# Mutating a nanobody against the RimO TRAM domain

The target is the TRAM domain of ribosomal protein uS12 methylthiotransferase RimO from Stenotrophomonas maltophilia: EAKIGTVQQCLVDAIEGDIAVARSKADAPEIDGLVHIQNADQVALRVGEFVDVEITESDDHDLYGDALP

The starting binder is a 126-residue nanobody: QVQLQESGGGLVAAGGSLRLSCAASGNHFRIYVIGWYRQAPGKERELVASITNSGNTNYADSVKGRFTISRDNAKNTVYLAMASLKPEDTAVYYCAAGKFRAEGYDYSREGAYDYWGQGTQVTVSS

In silico complex, binder last:
Amino acid sequence: EAKIGTVQQCLVDAIEGDIAVARSKADAPEIDGLVHIQNADQVALRVGEFVDVEITESDDHDLYGDALP
Amino acid sequence: QVQLQESGGGLVAAGGSLRLSCAASGNHFRIYVIGWYRQAPGKERELVASITNSGNTNYADSVKGRFTISRDNAKNTVYLAMASLKPEDTAVYYCAAGKFRAEGYDYSREGAYDYWGQGTQVTVSS
């Protein structure tokens, strides 16, 4: 997808062990895609706060990436 | 995207035990909450147990103390150990996967799960 390799500012919705789920600030309200953060145990994340996420993969609906420190 | 394959079903006498397996293939297994559902003839499909990436579990009241869900992320597999089986446990058992979402999301609802296996029959004789 065209977003792979970009850095997106994402609002953290929930954290579960080494993963977290977030929403990209850039997405339109009608788009229900999630950003799955796959290094959540390696970066200090907090629910309700923004984090920069480097996007590494996508599927039909969602993005996957790693949070930047 | 995951594909799910159940195994381990069969015929077992009341009081017996079975262990079901749900093998997942595809990408990103760790982002999924995995649930076991069952559907007896003439009844609605119901949640039996669910397990998150970090191992948090939930059980239907009817199976607490008898069934144990567990997860092996290295093997992309979830297990349902069933003990003290009763005839009323007879059903087709389905493995289901739903992406992890915000805190408080209700994984007892079928709509929480995006991918489903084909089911495996468990029959408990009296």
């Amino acid at each position: 997808e065209a977003k792979i390799g970009t850095v997106q500012q994402c609002l953290v919705d929930a954290i579960e062990g080494d993963i977290a789920v977030a929403r990209s600030k850039a997405d339109a309200p009608e788009i229900d895609g999630l950003v799955h953060i796959q290094n959540a145990d390696q970066v200090a994340l907090r629910v309700g706060e923004f984090v920069d996420v480097e996007i590494t993969e996508s599927d039909d609906h969602d993005l996957y990436g790693d949070a930047l420190p | 995207q995951v594909q799910l394959q159940e195994s381990g079903g069969g015929l077992v006498a009341a009081g017996g035990s079975l262990r079901l397996s749900c093998a997942a293939s595809g990408n990103h297994f760790r982002i999924y909450v995995i649930g076991w559902y069952r559907q007896a003839p003439g009844k609605e499909r119901e949640l039996v147990a669910s397990i998150t990436n970090s191992g948090n579990t939930n059980y239907a009241d009817s199976v607490k103390g008898r069934f144990t869900i567990s997860r092996d992320n290295a093997k992309n597999t979830v297990y349902l150990a069933m003990a003290s089986l009763k005839p009323e446990d007879t059903a087709v058992y389905y493995c289901a996967a739903g992406k992890f979402r915000a805190e408080g999301y209700d994984y007892s609802r079928e709509g929480a799960y995006d991918y489903w296996g084909q089911g495996t029959q468990v029959t408990v004789s009296s």

The site lies mostly on target strands, mixing acidic residues (D13, E16, E57) with nonpolar and ring-bearing ones (A14, I19, V21, L34, H36, Y64). Target loops add D18, Q38 and D59. The nanobody initially meets it with H28, R30 and I31 in CDR1, T52, N53, S54 and N56 in CDR2, and K99 and F100 in CDR3. Numbering is sequential along each chain, not an antibody scheme.

All structures and outcomes here are computed predictions, not laboratory measurements. Each mutant is made from, and compared with, the incumbent, the best design so far.

## 1. How does S54H+E103T fare?

Result: It comes out behind the starting design in the prediction. Binder S54 hydrogen-bonds to target E16, while binder E103 only grazes target D13 and A14. The mutant cannot be placed reliably on the target. Disturbed bonding at the serine is a possible cause, but the mutations are not tested separately.

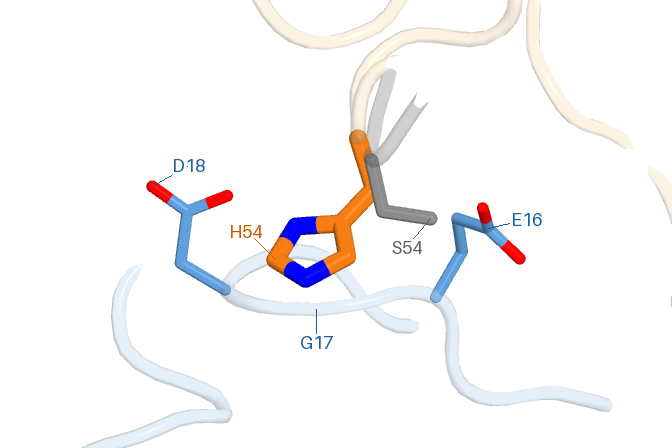
S54H near target E16, G17 and D18, with the old side chain gray, the new one orange and target residues blue. Dashes in these pictures mark polar contacts in a single prediction; some don't hold up in repeat predictions, and the text doesn't count them.

## 2. What does R101K+E103A do?

Result: It outperforms in silico and becomes the incumbent. In CDR3, R101 only brushes target A14, V21 and L34, whereas K101 rests against that leucine. Binder A103 remains marginal, and binder N27 gains a hydrogen bond to target E57. Removing a negative charge near target D13 may help, as may the lysine's fit.

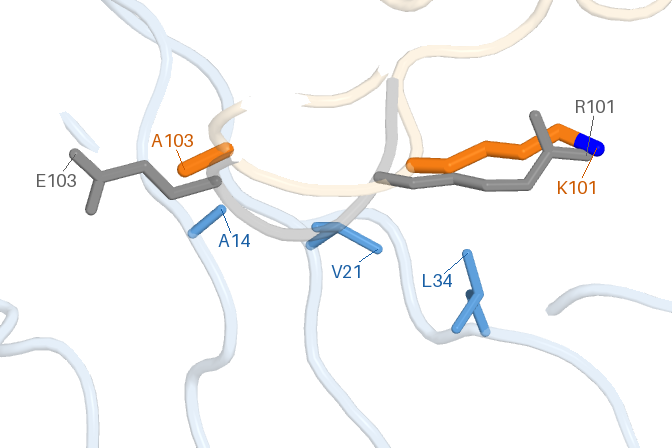
R101K+E103A beside target A14, V21 and L34.

## 3. What happens with R30Y?

Result: The mutation is predicted to be harmful. Binder R30 forms a salt bridge with target D18 and a hydrogen bond to the backbone of target Q38. The mutant has no dependable binding geometry. This incumbent's CDR1 arrangement probably relies on the charge pair, which tyrosine cannot supply.

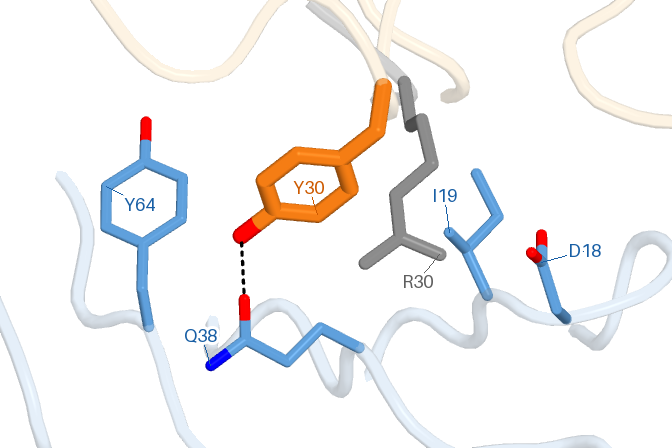
R30Y with target D18, I19, Q38 and Y64.

## 4. How does H28Y compare?

Result: It underperforms in silico. Binder H28 hydrogen-bonds to target Q38 and E57 and lies against target E57 and Y64. The mutant's placement is uncertain. With the loop seated this way, a larger ring may be unable to reproduce those bonds.

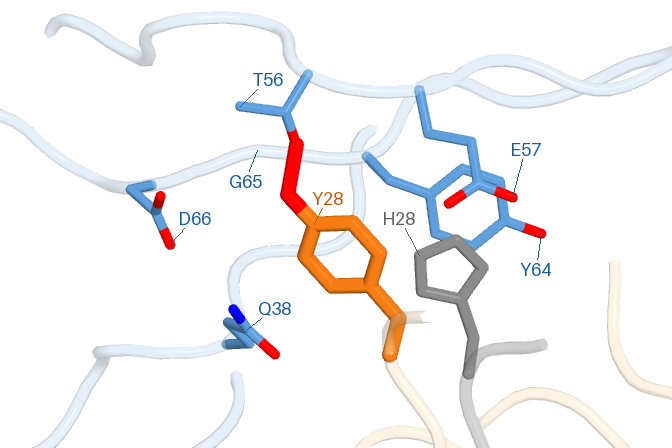
H28Y among target residues including Q38, E57 and Y64.

## 5. What about H28S?

Result: This mutant falls far behind in the prediction, and no trustworthy complex emerges. Serine is probably too short to span target Q38 and E57, and it has no ring to lay against target Y64.

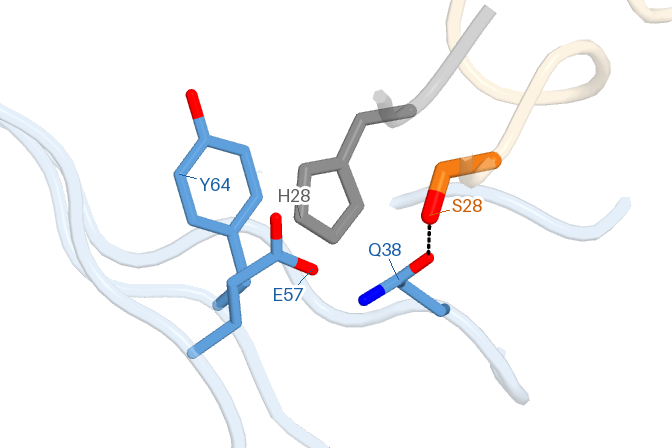
H28S next to target Q38, E57 and Y64.

## 6. Where does R30G+K99P land?

Result: The pair is predicted to be very harmful. Along with the arginine's bridge to target D18, it removes binder K99, which pairs with target D59 and D62, leans on target H36 and hydrogen-bonds to target Y64. The new contacts are unresolved. Losing positive charge at an acidic site is a likely cost, and both mutations could reshape their loops.

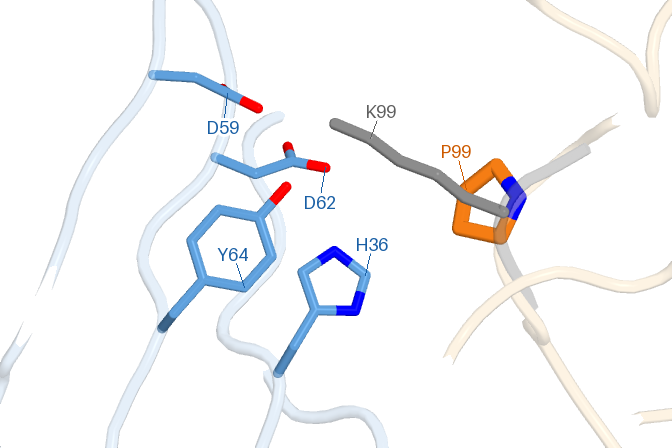
K99P with target H36, D59, D62 and Y64.

## 7. What is the effect of N53S+F100P?

Result: It underperforms badly in silico. Binder N53 hydrogen-bonds to target D18 and contacts target I19, while binder F100 covers target A14, I15, E16, I19 and V21. The mutant finds no convincing position. Proline probably leaves this largely nonpolar patch uncovered, though the shorter serine may also matter.

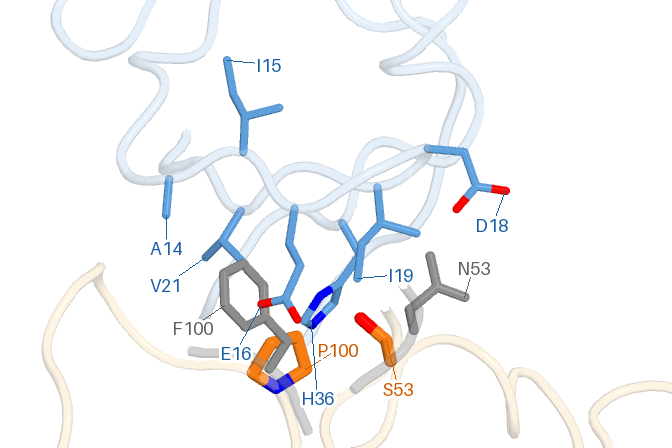
N53S+F100P near target residues including E16, D18, I19 and V21.

## 8. How does S54D+F100L turn out?

Result: The prediction puts it far behind the incumbent. Binder S54 bonds to target E16 and binder F100 covers the adjoining patch, but neither replacement can be located with confidence. Aspartate may be repelled by target E16. The leucine's own effect cannot be read from this pair.

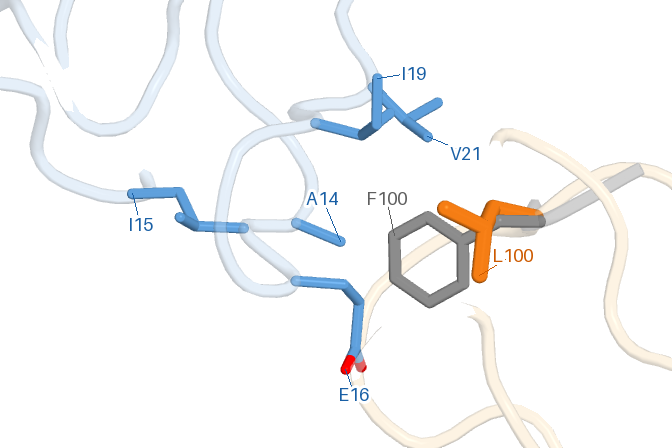
F100L with target A14, I15, E16, I19 and V21.

## 9. What comes of N27S?

Result: It is predicted to be harmless but brings no clear gain, so the incumbent stays. The hydrogen bond from binder N27 to target E57 gives way to a glancing contact, suggesting that this bond contributes little.

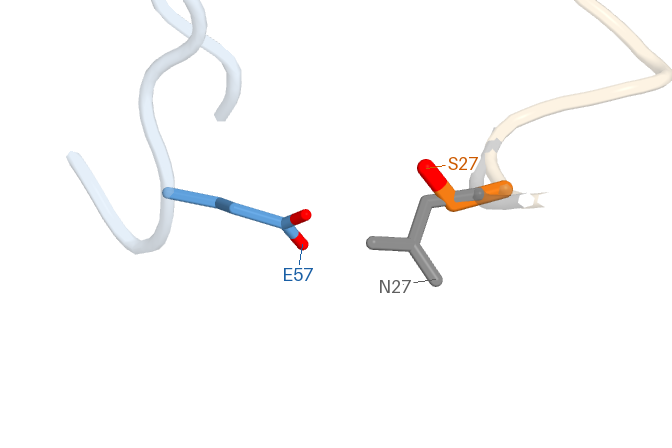
N27S beside target E57.

## 10. How does F29P+F100L perform?

Result: It comes out ahead in the prediction, and both mutations are carried forward. Binder L100 keeps the phenylalanine's contacts with target E16, I19 and V21, trading target A14 and I15 for A20. Binder P29 skims target I19 and Q38, where F29 had no lasting contact.

The interface also shifts. Binder Y32 meets target E16, and binder A103 settles against target D13 with a backbone hydrogen bond. Binder H28 releases target E57, and binder I31 leaves target H36. Proline may reseat CDR1 while leucine adjusts CDR3, but neither earns the credit alone.

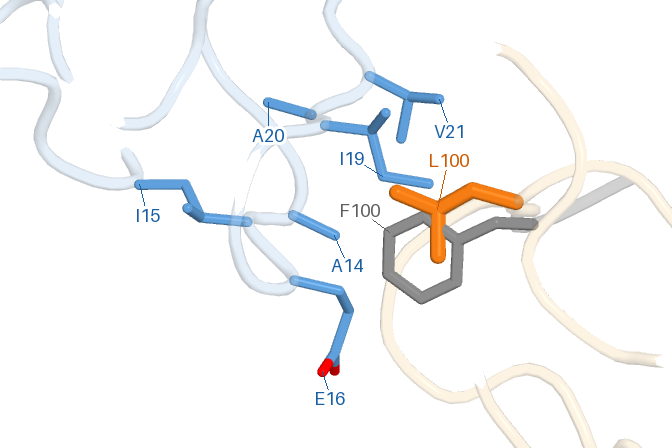
F100L against target A14, I15, E16, I19, A20 and V21.

## 11. What does R30G+L100I do?

Result: In silico, it underperforms by a wide margin. Binder R30 now pairs with target E57 and lies on target Y64, while binder L100 sits on the patch around target I19. The mutant's docking is unreliable. Glycine removes a contacting side chain, and isoleucine's branch near the backbone may fit poorly.

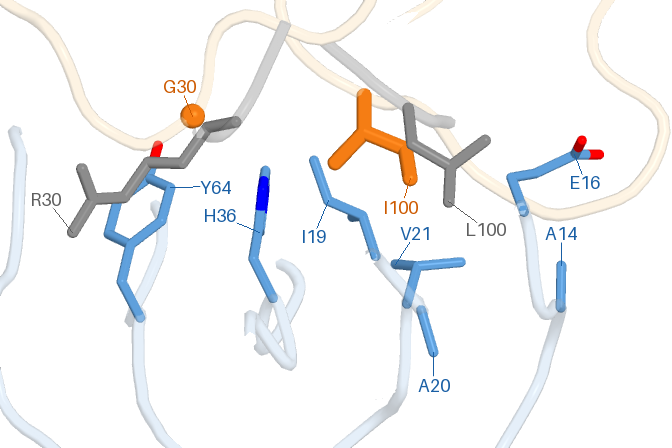
R30G+L100I with target residues including I19, V21, H36 and Y64.

## 12. How does R30Y fare on this incumbent?

Result: It is predicted to be helpful and joins the incumbent. Arginine's salt bridge to target E57 goes, but the tyrosine keeps contact with target Y64 and adds target H36, I37 and Q38. Binder K99 loses its bridge to target D62.

The same mutation loses in mutant 3, and only F29P+F100L separates the two backgrounds. That pair apparently positions CDR1 so that broad ring packing is worth more than the charge.

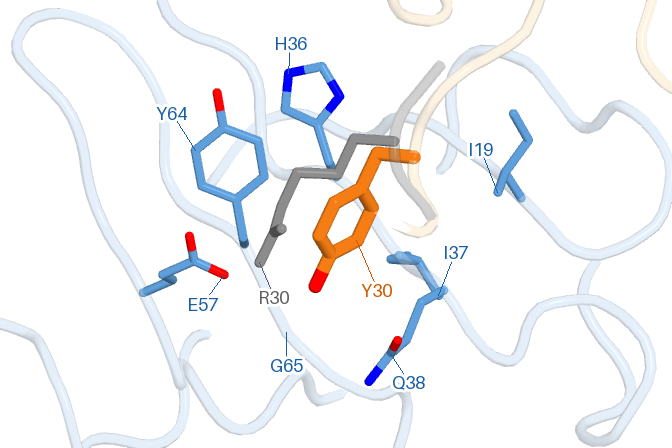
R30Y among target residues including H36, I37, Q38, E57 and Y64.

## 13. What happens with L100R?

Result: The mutant trails far behind in the prediction. Binder L100 nestles against target E16, I19, A20 and V21, and with arginine no credible arrangement appears. Despite the nearby glutamate, a long charged side chain probably suits this mostly nonpolar patch poorly.

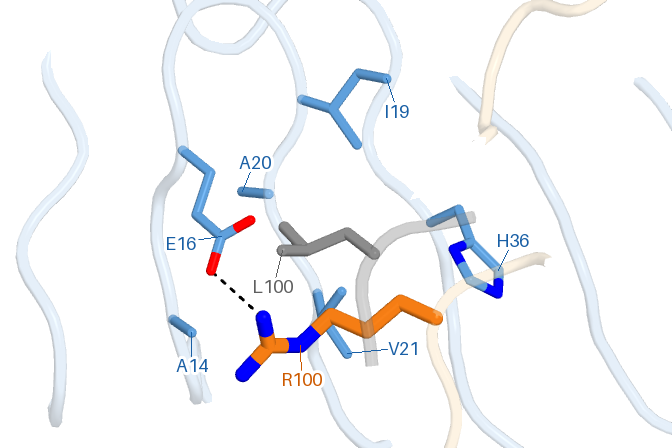
L100R near target residues including E16, I19, A20 and V21.

## 14. Where does H28Y+S54L land?

Result: It outperforms in silico and takes over as incumbent. By now, neither binder H28 nor S54 holds a steady contact. Their replacements touch only lightly, Y28 at target E57 and Y64, and L54 at target E16 and G17. Hydrogen bonds appear from binder Y30 to the backbone of target G65 and from binder N53 to target D18.

The gain may therefore be indirect. Unlike in mutant 4, replacing the histidine sacrifices no bonds to the target, which may explain why it is now tolerated.

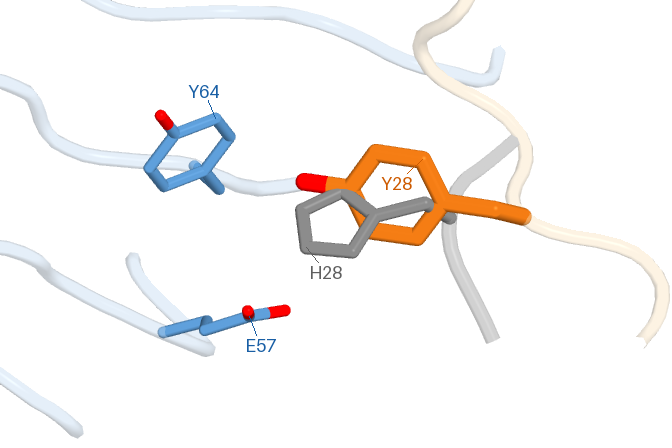
H28Y beside target E57 and Y64.

## 15. What is the effect of L100F+A102T?

Result: It is predicted to be strongly harmful. Binder F100 keeps the leucine's partners and adds target A14 and I15, while binder position 102 stays peripheral. Binder N53, L54 and K99 gain contacts with target I19, E16 and D62, respectively, but binder A103 stops packing against target D13. These contacts do not explain so large a drop.

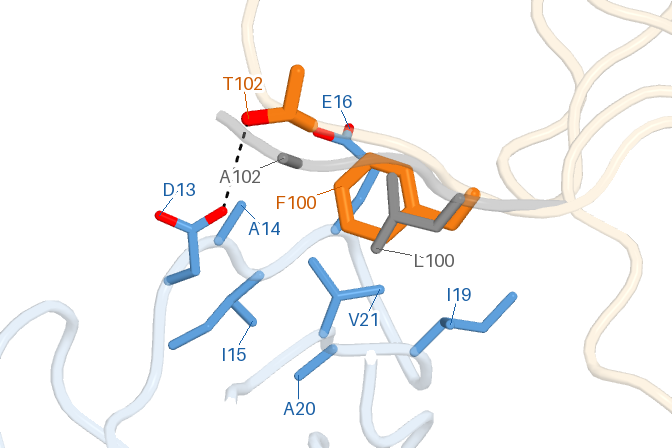
L100F+A102T with target residues including D13, A14, I15, I19 and V21.

## 16. How does Y32R compare?

Result: It comes out about level in the prediction and is not kept. In CDR1, Y32 lies against target E16 and I19. Arginine adds a salt bridge to the glutamate but gives up the isoleucine, and the changes plausibly cancel.

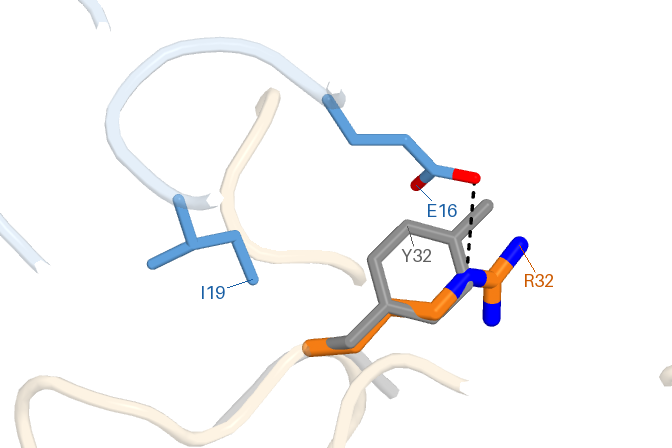
Y32R next to target E16 and I19.

## 17. What comes of Y30R+L100W?

Result: This mutant underperforms severely in silico, and its position on the target is unclear. It gives up binder Y30's packing and bond to target G65, along with leucine's fit around target I19. Tryptophan may be too bulky, though either mutation could be responsible.

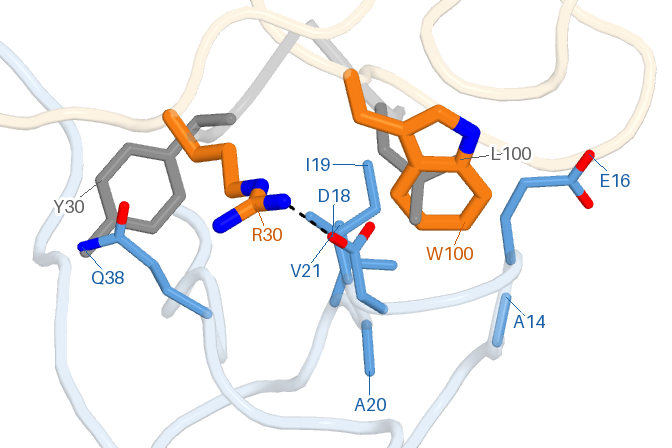
Y30R+L100W near target residues including E16, D18, I19, V21 and Q38.

## 18. How does Y30D+A103H perform?

Result: It comes out far behind in the prediction. Binder Y30 covers target H36, I37, Q38 and Y64, and binder A103 sits close against target D13. No reliable structure shows what replaces these contacts. Aspartate likely loses the packing while adding charge near target E57, and histidine may crowd target D13.

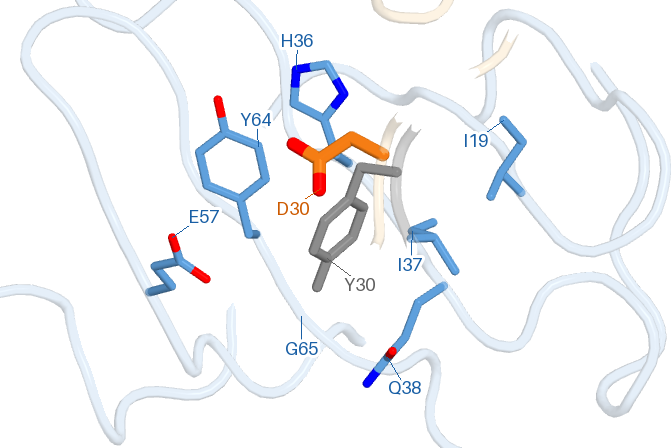
Y30D, laid onto the incumbent's pose, with target residues including H36, Q38, E57 and Y64.

## Which design is best overall?

Mutant 14 carries H28Y+F29P+R30Y+S54L+F100L+R101K+E103A relative to the start. It comes out far ahead of that design in the prediction, with a confidently modelled interface.

Its sequence is: QVQLQESGGGLVAAGGSLRLSCAASGNYPYIYVIGWYRQAPGKERELVASITNLGNTNYADSVKGRFTISRDNAKNTVYLAMASLKPEDTAVYYCAAGKLKAAGYDYSREGAYDYWGQGTQVTVSS

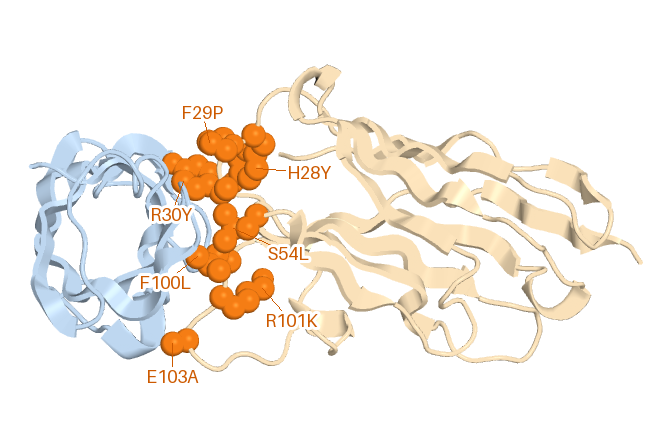
The whole final complex, with the target pale blue, the binder pale orange and side chains that differ from the start as orange spheres.

## What does this target want from a binder?

The predictions favor nonpolar and aromatic packing flanked by polar contacts. At binder position 100, leucine suits target I19, A20 and V21. At binder position 30, once P29 and L100 are present, tyrosine covers target H36, I37, Q38 and Y64 and bonds to the backbone of target G65. Binder P29 itself rests on target Q38.

Around these, the favored design keeps positively charged K99 for target D59, H36 and Y64, polar N53 for target E16 and D18, and small A103, whose backbone bonds to target D13. Binder position 32 accepts tyrosine or arginine against target E16.

The predictions disfavor arginine at binder position 100. Mutants with proline, isoleucine or tryptophan there also lose, as do those with glycine or aspartate at 30, proline at 99, histidine or aspartate at 54, or histidine at 103, although each comes with a second mutation. Extra contacts alone do not ensure better predicted binding, and a mutation that loses in one background can win once the surrounding contacts shift.